Student: How can a nanobody grip a surface where acidic and basic side chains crowd around a few greasy ones? The site belongs to an SH2 domain-containing protein from sea stars (Asteroidea).

Target sequence: MAKEIPAWYFGKVTKDVAHERLAGTMSGTFLVRDNETSRGSYVISMNDNGMVVDYDIRKTGRTLKIRDRDFADLDALIGYYQKYPLDTITLDTPCSKEGMPSPPISPSWHK

Starting nanobody: QVQLQESGGGLVQAGGSLRVSCAASGRTSSIRTSAWFRQAPGKEREFLAAMNRDGRTNYGDSVRGRFTISRDYAKNSVDLQLDGLRPEDTAVYYCAAVVDSVDRSADSSIRYWGQGTQVTVSS

A model of the two together, with the target as the first chain:
Amino acid sequence: MAKEIPAWYFGKVTKDVAHERLAGTMSGTFLVRDNETSRGSYVISMNDNGMVVDYDIRKTGRTLKIRDRDFADLDALIGYYQKYPLDTITLDTPCSKEGMPSPPISPSWHK
Amino acid sequence: QVQLQESGGGLVQAGGSLRVSCAASGRTSSIRTSAWFRQAPGKEREFLAAMNRDGRTNYGDSVRGRFTISRDYAKNSVDLQLDGLRPEDTAVYYCAAVVDSVDRSADSSIRYWGQGTQVTVSS
Repeated sequence: MAKEIPAWYFGKVTKDVAHERLAGTMSGTFLVRDNETSRGSYVISMNDNGMVVDYDIRKTGRTLKIRDRDFADLDALIGYYQKYPLDTITLDTPCSKEGMPSPPISPSWHK
Repeated sequence: QVQLQESGGGLVQAGGSLRVSCAASGRTSSIRTSAWFRQAPGKEREFLAAMNRDGRTNYGDSVRGRFTISRDYAKNSVDLQLDGLRPEDTAVYYCAAVVDSVDRSADSSIRYWGQGTQVTVSS
């Protein structure tokens, strides 16, 4: 079944762009982006009390691994960490996509 | 590695001011964000201020307008000016820094903490 793109999924967005979007947001604001160099892997970027931090999500066969825990898919991973701390705090609020020049429709992003 | 050392803490009267400094050593050019926190006995660690490499700042709600974060490029330090101090500001003040992991197979952050400096505000 096709799923709508989650509000927290930013797709192909560079680290610098993600960090700029997250700077000055409330603690617990987060986004998920594609790993720039590893297909099928992702990165959570989050404002943790004023510090923007990144957490690698590695594809492992048919599952996704973050820190010491495996998940069936990205929705399960994010849903879990919205309830339980990822490192120090939970994932609270998806970062706003407002102010982007246009919705990304093609595989490439203009920076 | 990055090492952080706080200084400038002490005893001050209510309404007074202090400047706490965070000196960084090691791979300091890798620091993306420097931040200040505090922790009073029996309370959770509280965010005070952060400064990104580009100079953008962010402040905690409880201290906005009273505390100012700044960078001293000559000393390679990030300082926090504490103005309008109150007894409830009494705490250990901690410096923190965020750098990227050097492991090229991971896109993750590493946080470093200093040992803290005590600030005590008398009424």

Tutor: It must cover the greasy part while offering partners to the charges it shields from water. Here a target strand carries M51 and V53 beside acidic D54 and D56, with basic K15 and R33 nearby. The structures are models, and every effect on binding is a prediction from scoring their interfaces. Numbering is sequential along each chain, not by an antibody scheme.

Student: Each step alters the binder, and the best design so far is the template. What does D100S do in CDR3?

Tutor: It gives a poorer predicted binder. Serine relieves a like-charge approach to target D54, but reduces the salt bridge with target K15 to a hydrogen bond. The charge pairing seems to matter more.

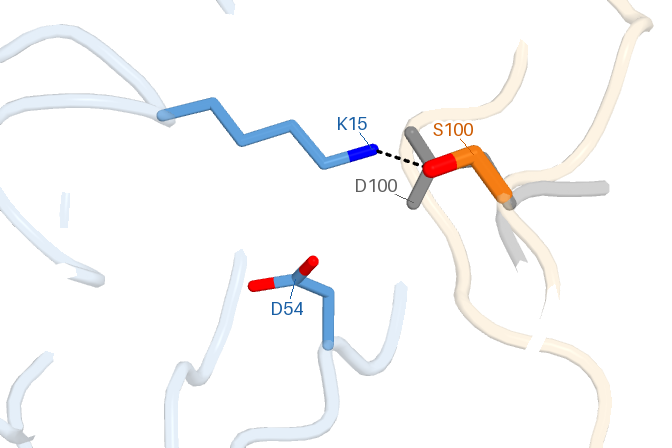
D100S near target K15 and D54, with the old side chain gray, the new one orange and target residues blue. In every panel, a dashed line is a polar contact in that particular model; a bond that most other predictions lack is treated as absent in the text.

Student: And S109T, also in CDR3?

Tutor: That is expected to enhance affinity and becomes the template. Serine lies against target V53 and bonds to the backbone of target D54. Threonine still bonds to that backbone, but packs against D54 and adds a hydrogen bond to it, while binder R32 gains a salt bridge with target D16. Its branched shape may suit the edge of a strand.

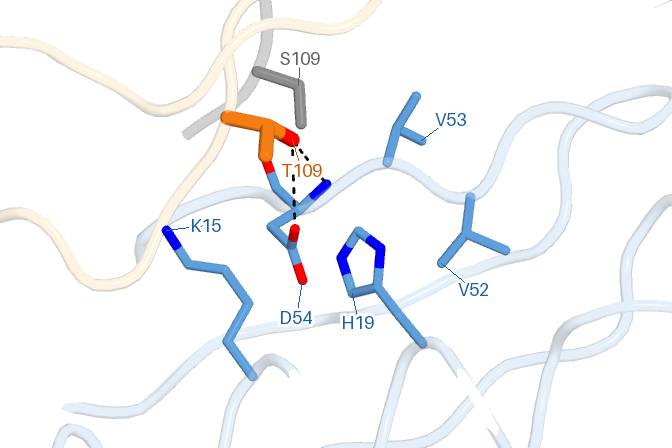
S109T with target K15, H19, V52, V53 and D54.

Student: What about R32I in CDR1?

Tutor: It is about level by the score, so the template stays. Arginine rests against target K15 and H19 and pairs with D16, whereas isoleucine finds no lasting contact. New contacts elsewhere, such as binder F47 against target M51, may compensate, as may removing a positive charge from beside K15.

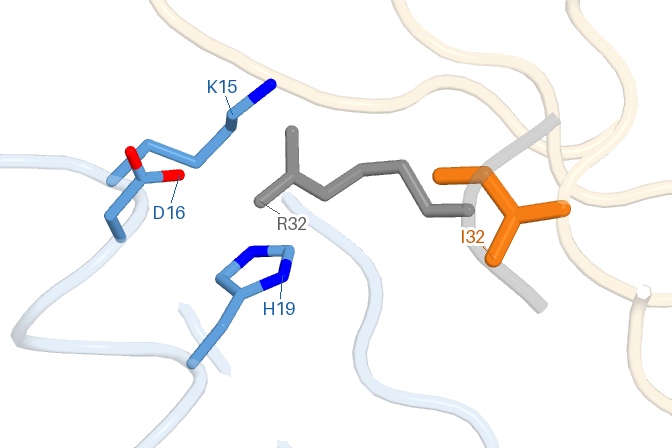
R32I with target K15, D16 and H19.

Student: How does A35M in CDR1 fare?

Tutor: It is far inferior by the score. Alanine sits against target M51, and with methionine there is no reliable model of the complex. Probably the longer side chain lacks room, though there are no contacts to confirm it.

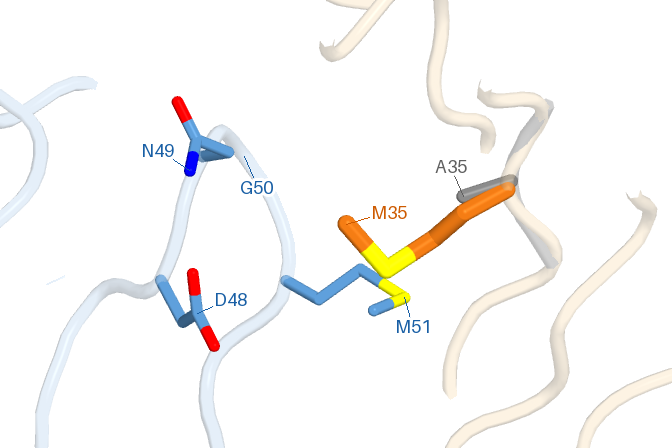
A35M laid onto the earlier design's pose, with target D48, N49, G50 and M51.

Student: What happens with D54N in the binder's CDR2?

Tutor: The result is a better predicted binder, and we carry it forward. The aspartate has no consistent partner, and asparagine only grazes target E20. Removing a negative charge near that glutamate plausibly helps, even as binder T109 gives up a hydrogen bond to target D54.

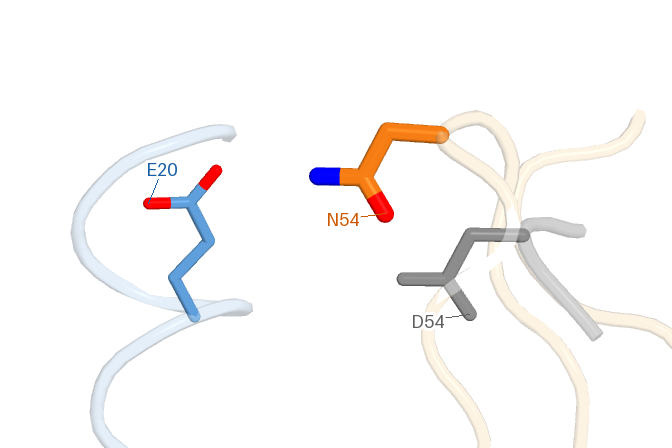
Binder D54N with target E20.

Student: What does T109H do?

Tutor: It is expected to reduce affinity sharply. Histidine leans on target V53 and Y55, but loses threonine's packing and backbone-to-backbone bond with target D54. Binder D107 also loses its salt bridge to target K15, suggesting that the ring pushes the loop out of place.

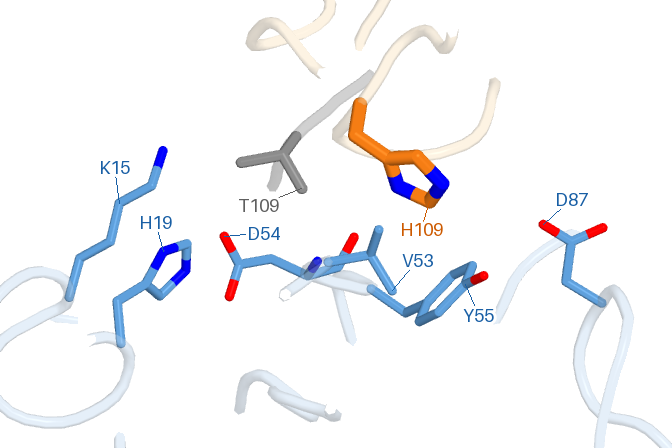
T109H with target K15, H19, V53, D54, Y55 and D87.

Student: And A106S in CDR3?

Tutor: This is superior by the score and becomes the template. Alanine only brushes target D56 and R58, while serine hydrogen-bonds to D56. The backbones of binder D107 and S108 gain bonds to target K15 and D56, respectively. The hydroxyl appears to settle the loop, although binder D103 loses its salt bridge with target R58.

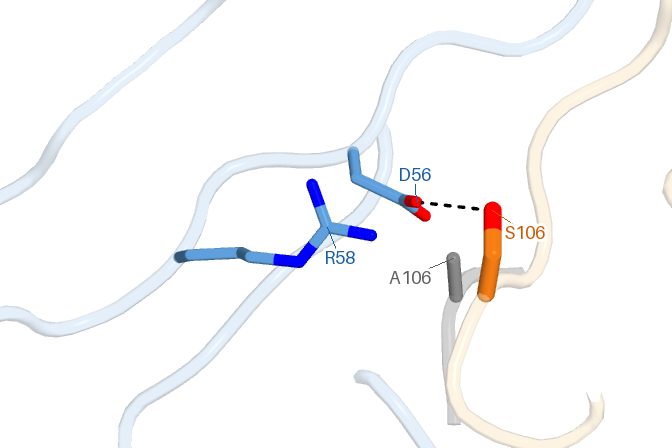
A106S with target D56 and R58.

Student: How about T109D?

Tutor: It makes a much poorer predicted binder. Aspartate keeps the backbone bonds and gains a salt bridge with target K15, but puts negative charge against target D54, where threonine offers a hydrogen bond. That repulsion is a likely cause, and the salt bridges from binder R32 and R56 to target D16 and E20 also disappear.

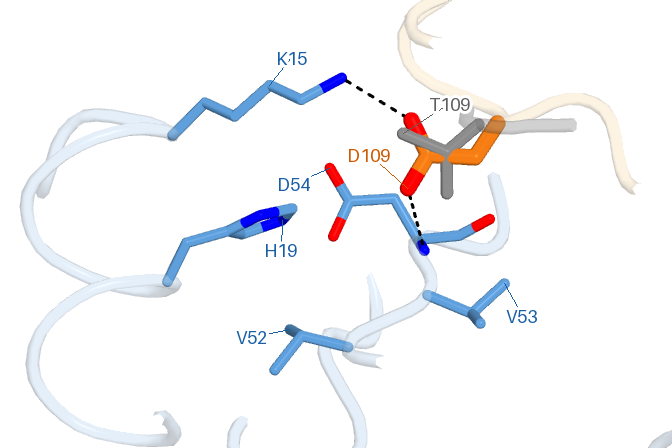
T109D with target K15, H19, V52, V53 and D54.

Student: What comes of D103K in CDR3?

Tutor: Affinity is expected to stay about the same, and we keep the template. Aspartate now makes only glancing contact with target R58, and lysine has no regular partner, so reversing the charge apparently costs little.

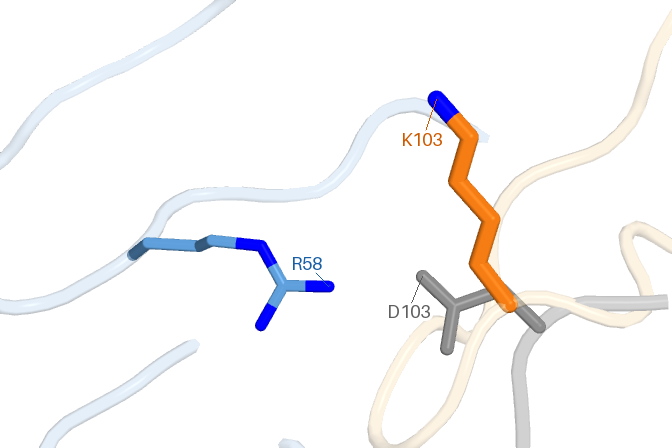
D103K with target R58.

Student: And D107V in the same loop?

Tutor: A large reduction in affinity is expected. Aspartate forms salt bridges with target K15 and R33, lies against V43, and bonds through its backbone to K15 and D56. Valine merely packs against V43 and D56, and neighboring binder S108 loses backbone bonds too. The carboxylate seems to anchor this stretch.

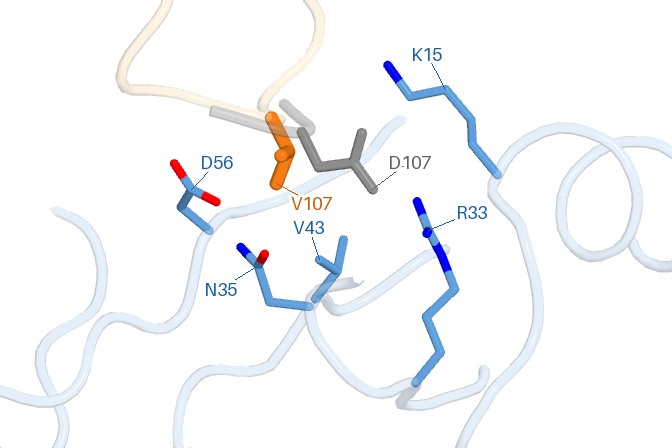
D107V with target K15, R33, N35, V43 and D56.

Student: What does D103E change?

Tutor: It is an equivalent predicted binder, so the template stands. The longer glutamate reaches target R58, turning a slight contact into a salt bridge. Perhaps the pair is exposed enough that water serves both charges just as well.

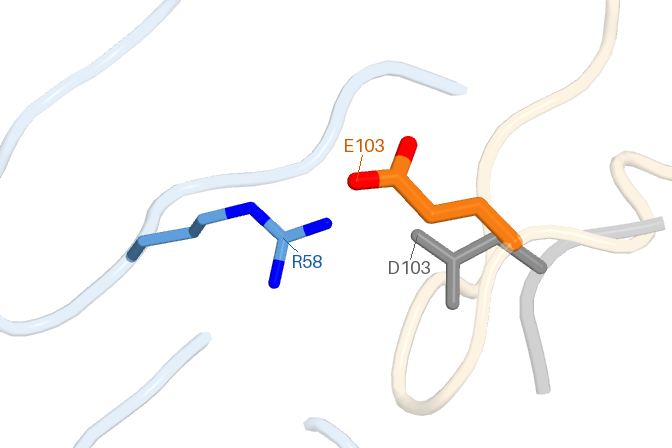
D103E with target R58.

Student: How does R111N in CDR3 compare?

Tutor: It is inferior by the score. Arginine lies across target M51 and V53, pairs with D48 and D87, and hydrogen-bonds to Y55. Asparagine just skims M51 and V53, presumably lacking both the reach and the charge.

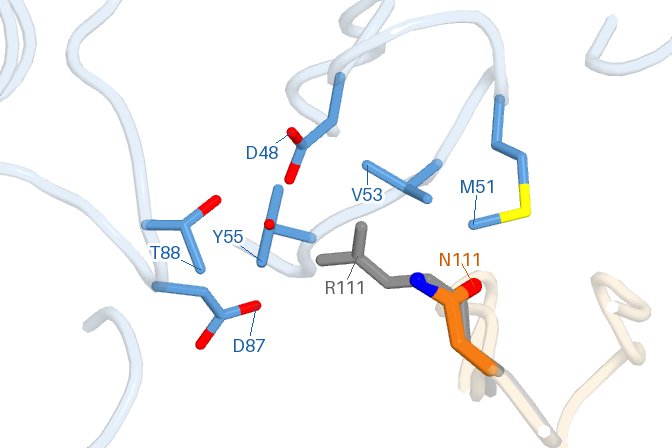
R111N with target D48, M51, V53, Y55, D87 and T88.

Student: And D107K?

Tutor: That is expected to reduce affinity. Lysine loses the salt bridges to target K15 and R33, but still touches V43 and bonds through its backbone to D56, and it adds packing on N35 and a hydrogen bond to T37. Those target contacts may explain why it suffers less than valine despite the reversed charge.

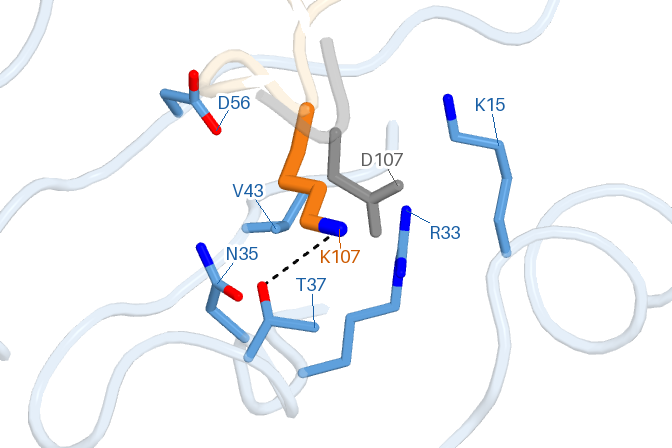
D107K with target K15, R33, N35, T37, V43 and D56.

Student: What about R111F?

Tutor: It too is a poorer predicted binder. The ring meets target V53 and D87, but arginine's salt bridges and its bond to target Y55 are gone. The nanobody shifts, separating its R32 from target D16. Bulk evidently does not replace a positive tip here.

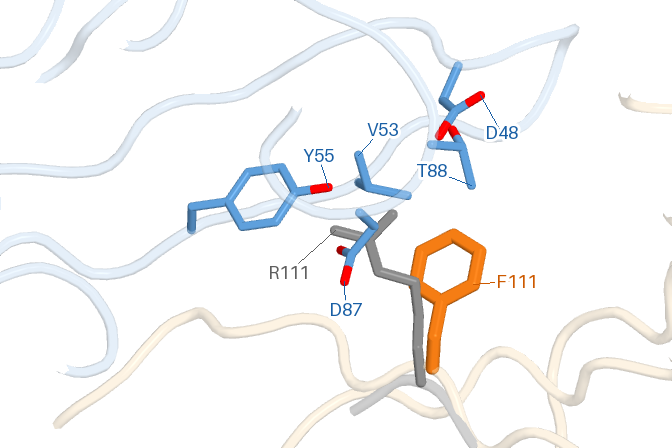
R111F, with the old binder laid onto the new pose, near target D48, V53, Y55, D87 and T88.

Student: How does R32K fare?

Tutor: By the score, it is greatly inferior. Lysine keeps the charge but rests on target H19, abandoning arginine's contacts with K15 and D16. Binder R56 also loses target E20. Since isoleucine loses these contacts too without a penalty, they do not explain the size of the drop.

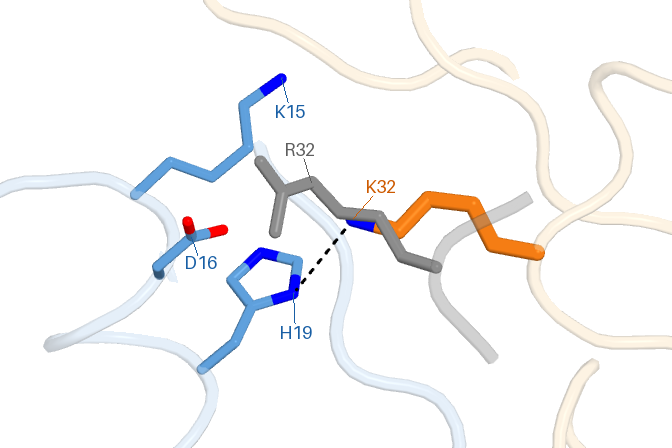
R32K with target K15, D16 and H19.

Student: And R32Y?

Tutor: Expect it to reduce affinity. Tyrosine lies against target K15 and H19 and replaces the D16 salt bridge with a hydrogen bond, while binder S108 loses its backbone bond to K15. The ring may disturb that lysine, but the cause is uncertain.

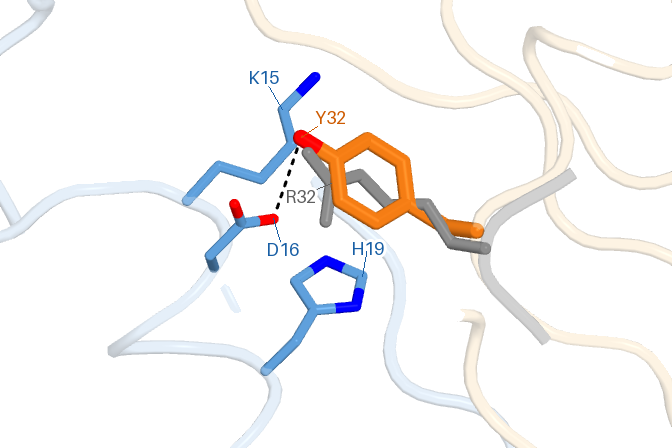
R32Y with target K15, D16 and H19.

Student: What does D100Y do?

Tutor: It yields a far poorer predicted binder. Tyrosine trades the salt bridge with target K15 for packing, and the backbones of binder D107 and S108 lose their bonds to that lysine. Like serine it lacks the charge, and its bulk may also dislodge K15.

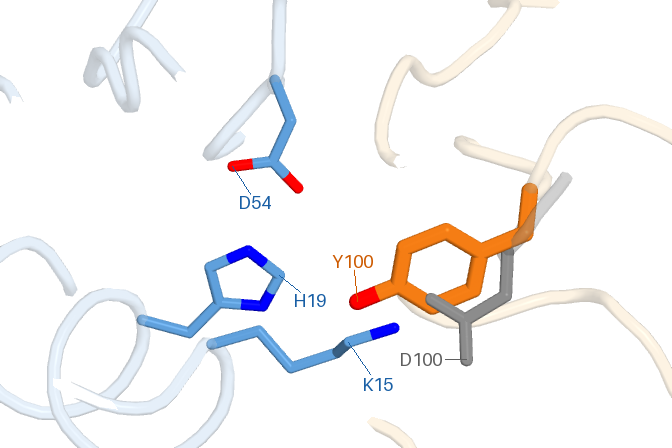
D100Y with target K15, H19 and D54.

Student: Which design is best overall?

Tutor: The one with binder substitutions D54N+A106S+S109T. It is far superior to the start by the score, and its interface is modelled with confidence.

Final nanobody: QVQLQESGGGLVQAGGSLRVSCAASGRTSSIRTSAWFRQAPGKEREFLAAMNRNGRTNYGDSVRGRFTISRDYAKNSVDLQLDGLRPEDTAVYYCAAVVDSVDRSSDSTIRYWGQGTQVTVSS

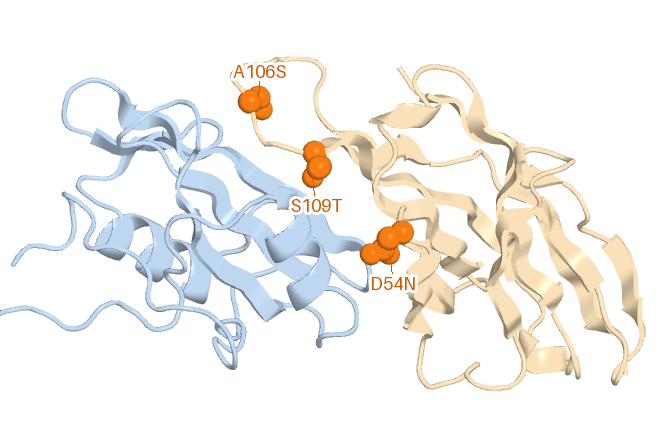
The final complex, with the target pale blue, the binder pale orange and side chains that differ from the start as orange spheres.

Student: So what does this target want from a binder?

Tutor: The predictions favor a CDR3 that matches the local charges: aspartate at binder 100 for target K15, aspartate at 107 for target K15 and R33, and arginine at 111 for target D48 and D87. Beside the target's acids, they favor compact, neutral hydrogen-bonding groups: threonine at 109 against target D54, serine at 106 for target D56, and asparagine at 54, which joins binder R56 in bonding to target E20 in the final model.

Target M51 is covered by binder A35, F37, A96, V98 and W113, and of these only 35 is tested, where small alanine is preferred. Binder 103 tolerates either charge, and 32 accepts arginine or, in an earlier template, isoleucine. The predictions argue against methionine at 35, histidine or aspartate at 109, lysine or tyrosine at 32, and giving up the native charges at 100, 107 and 111.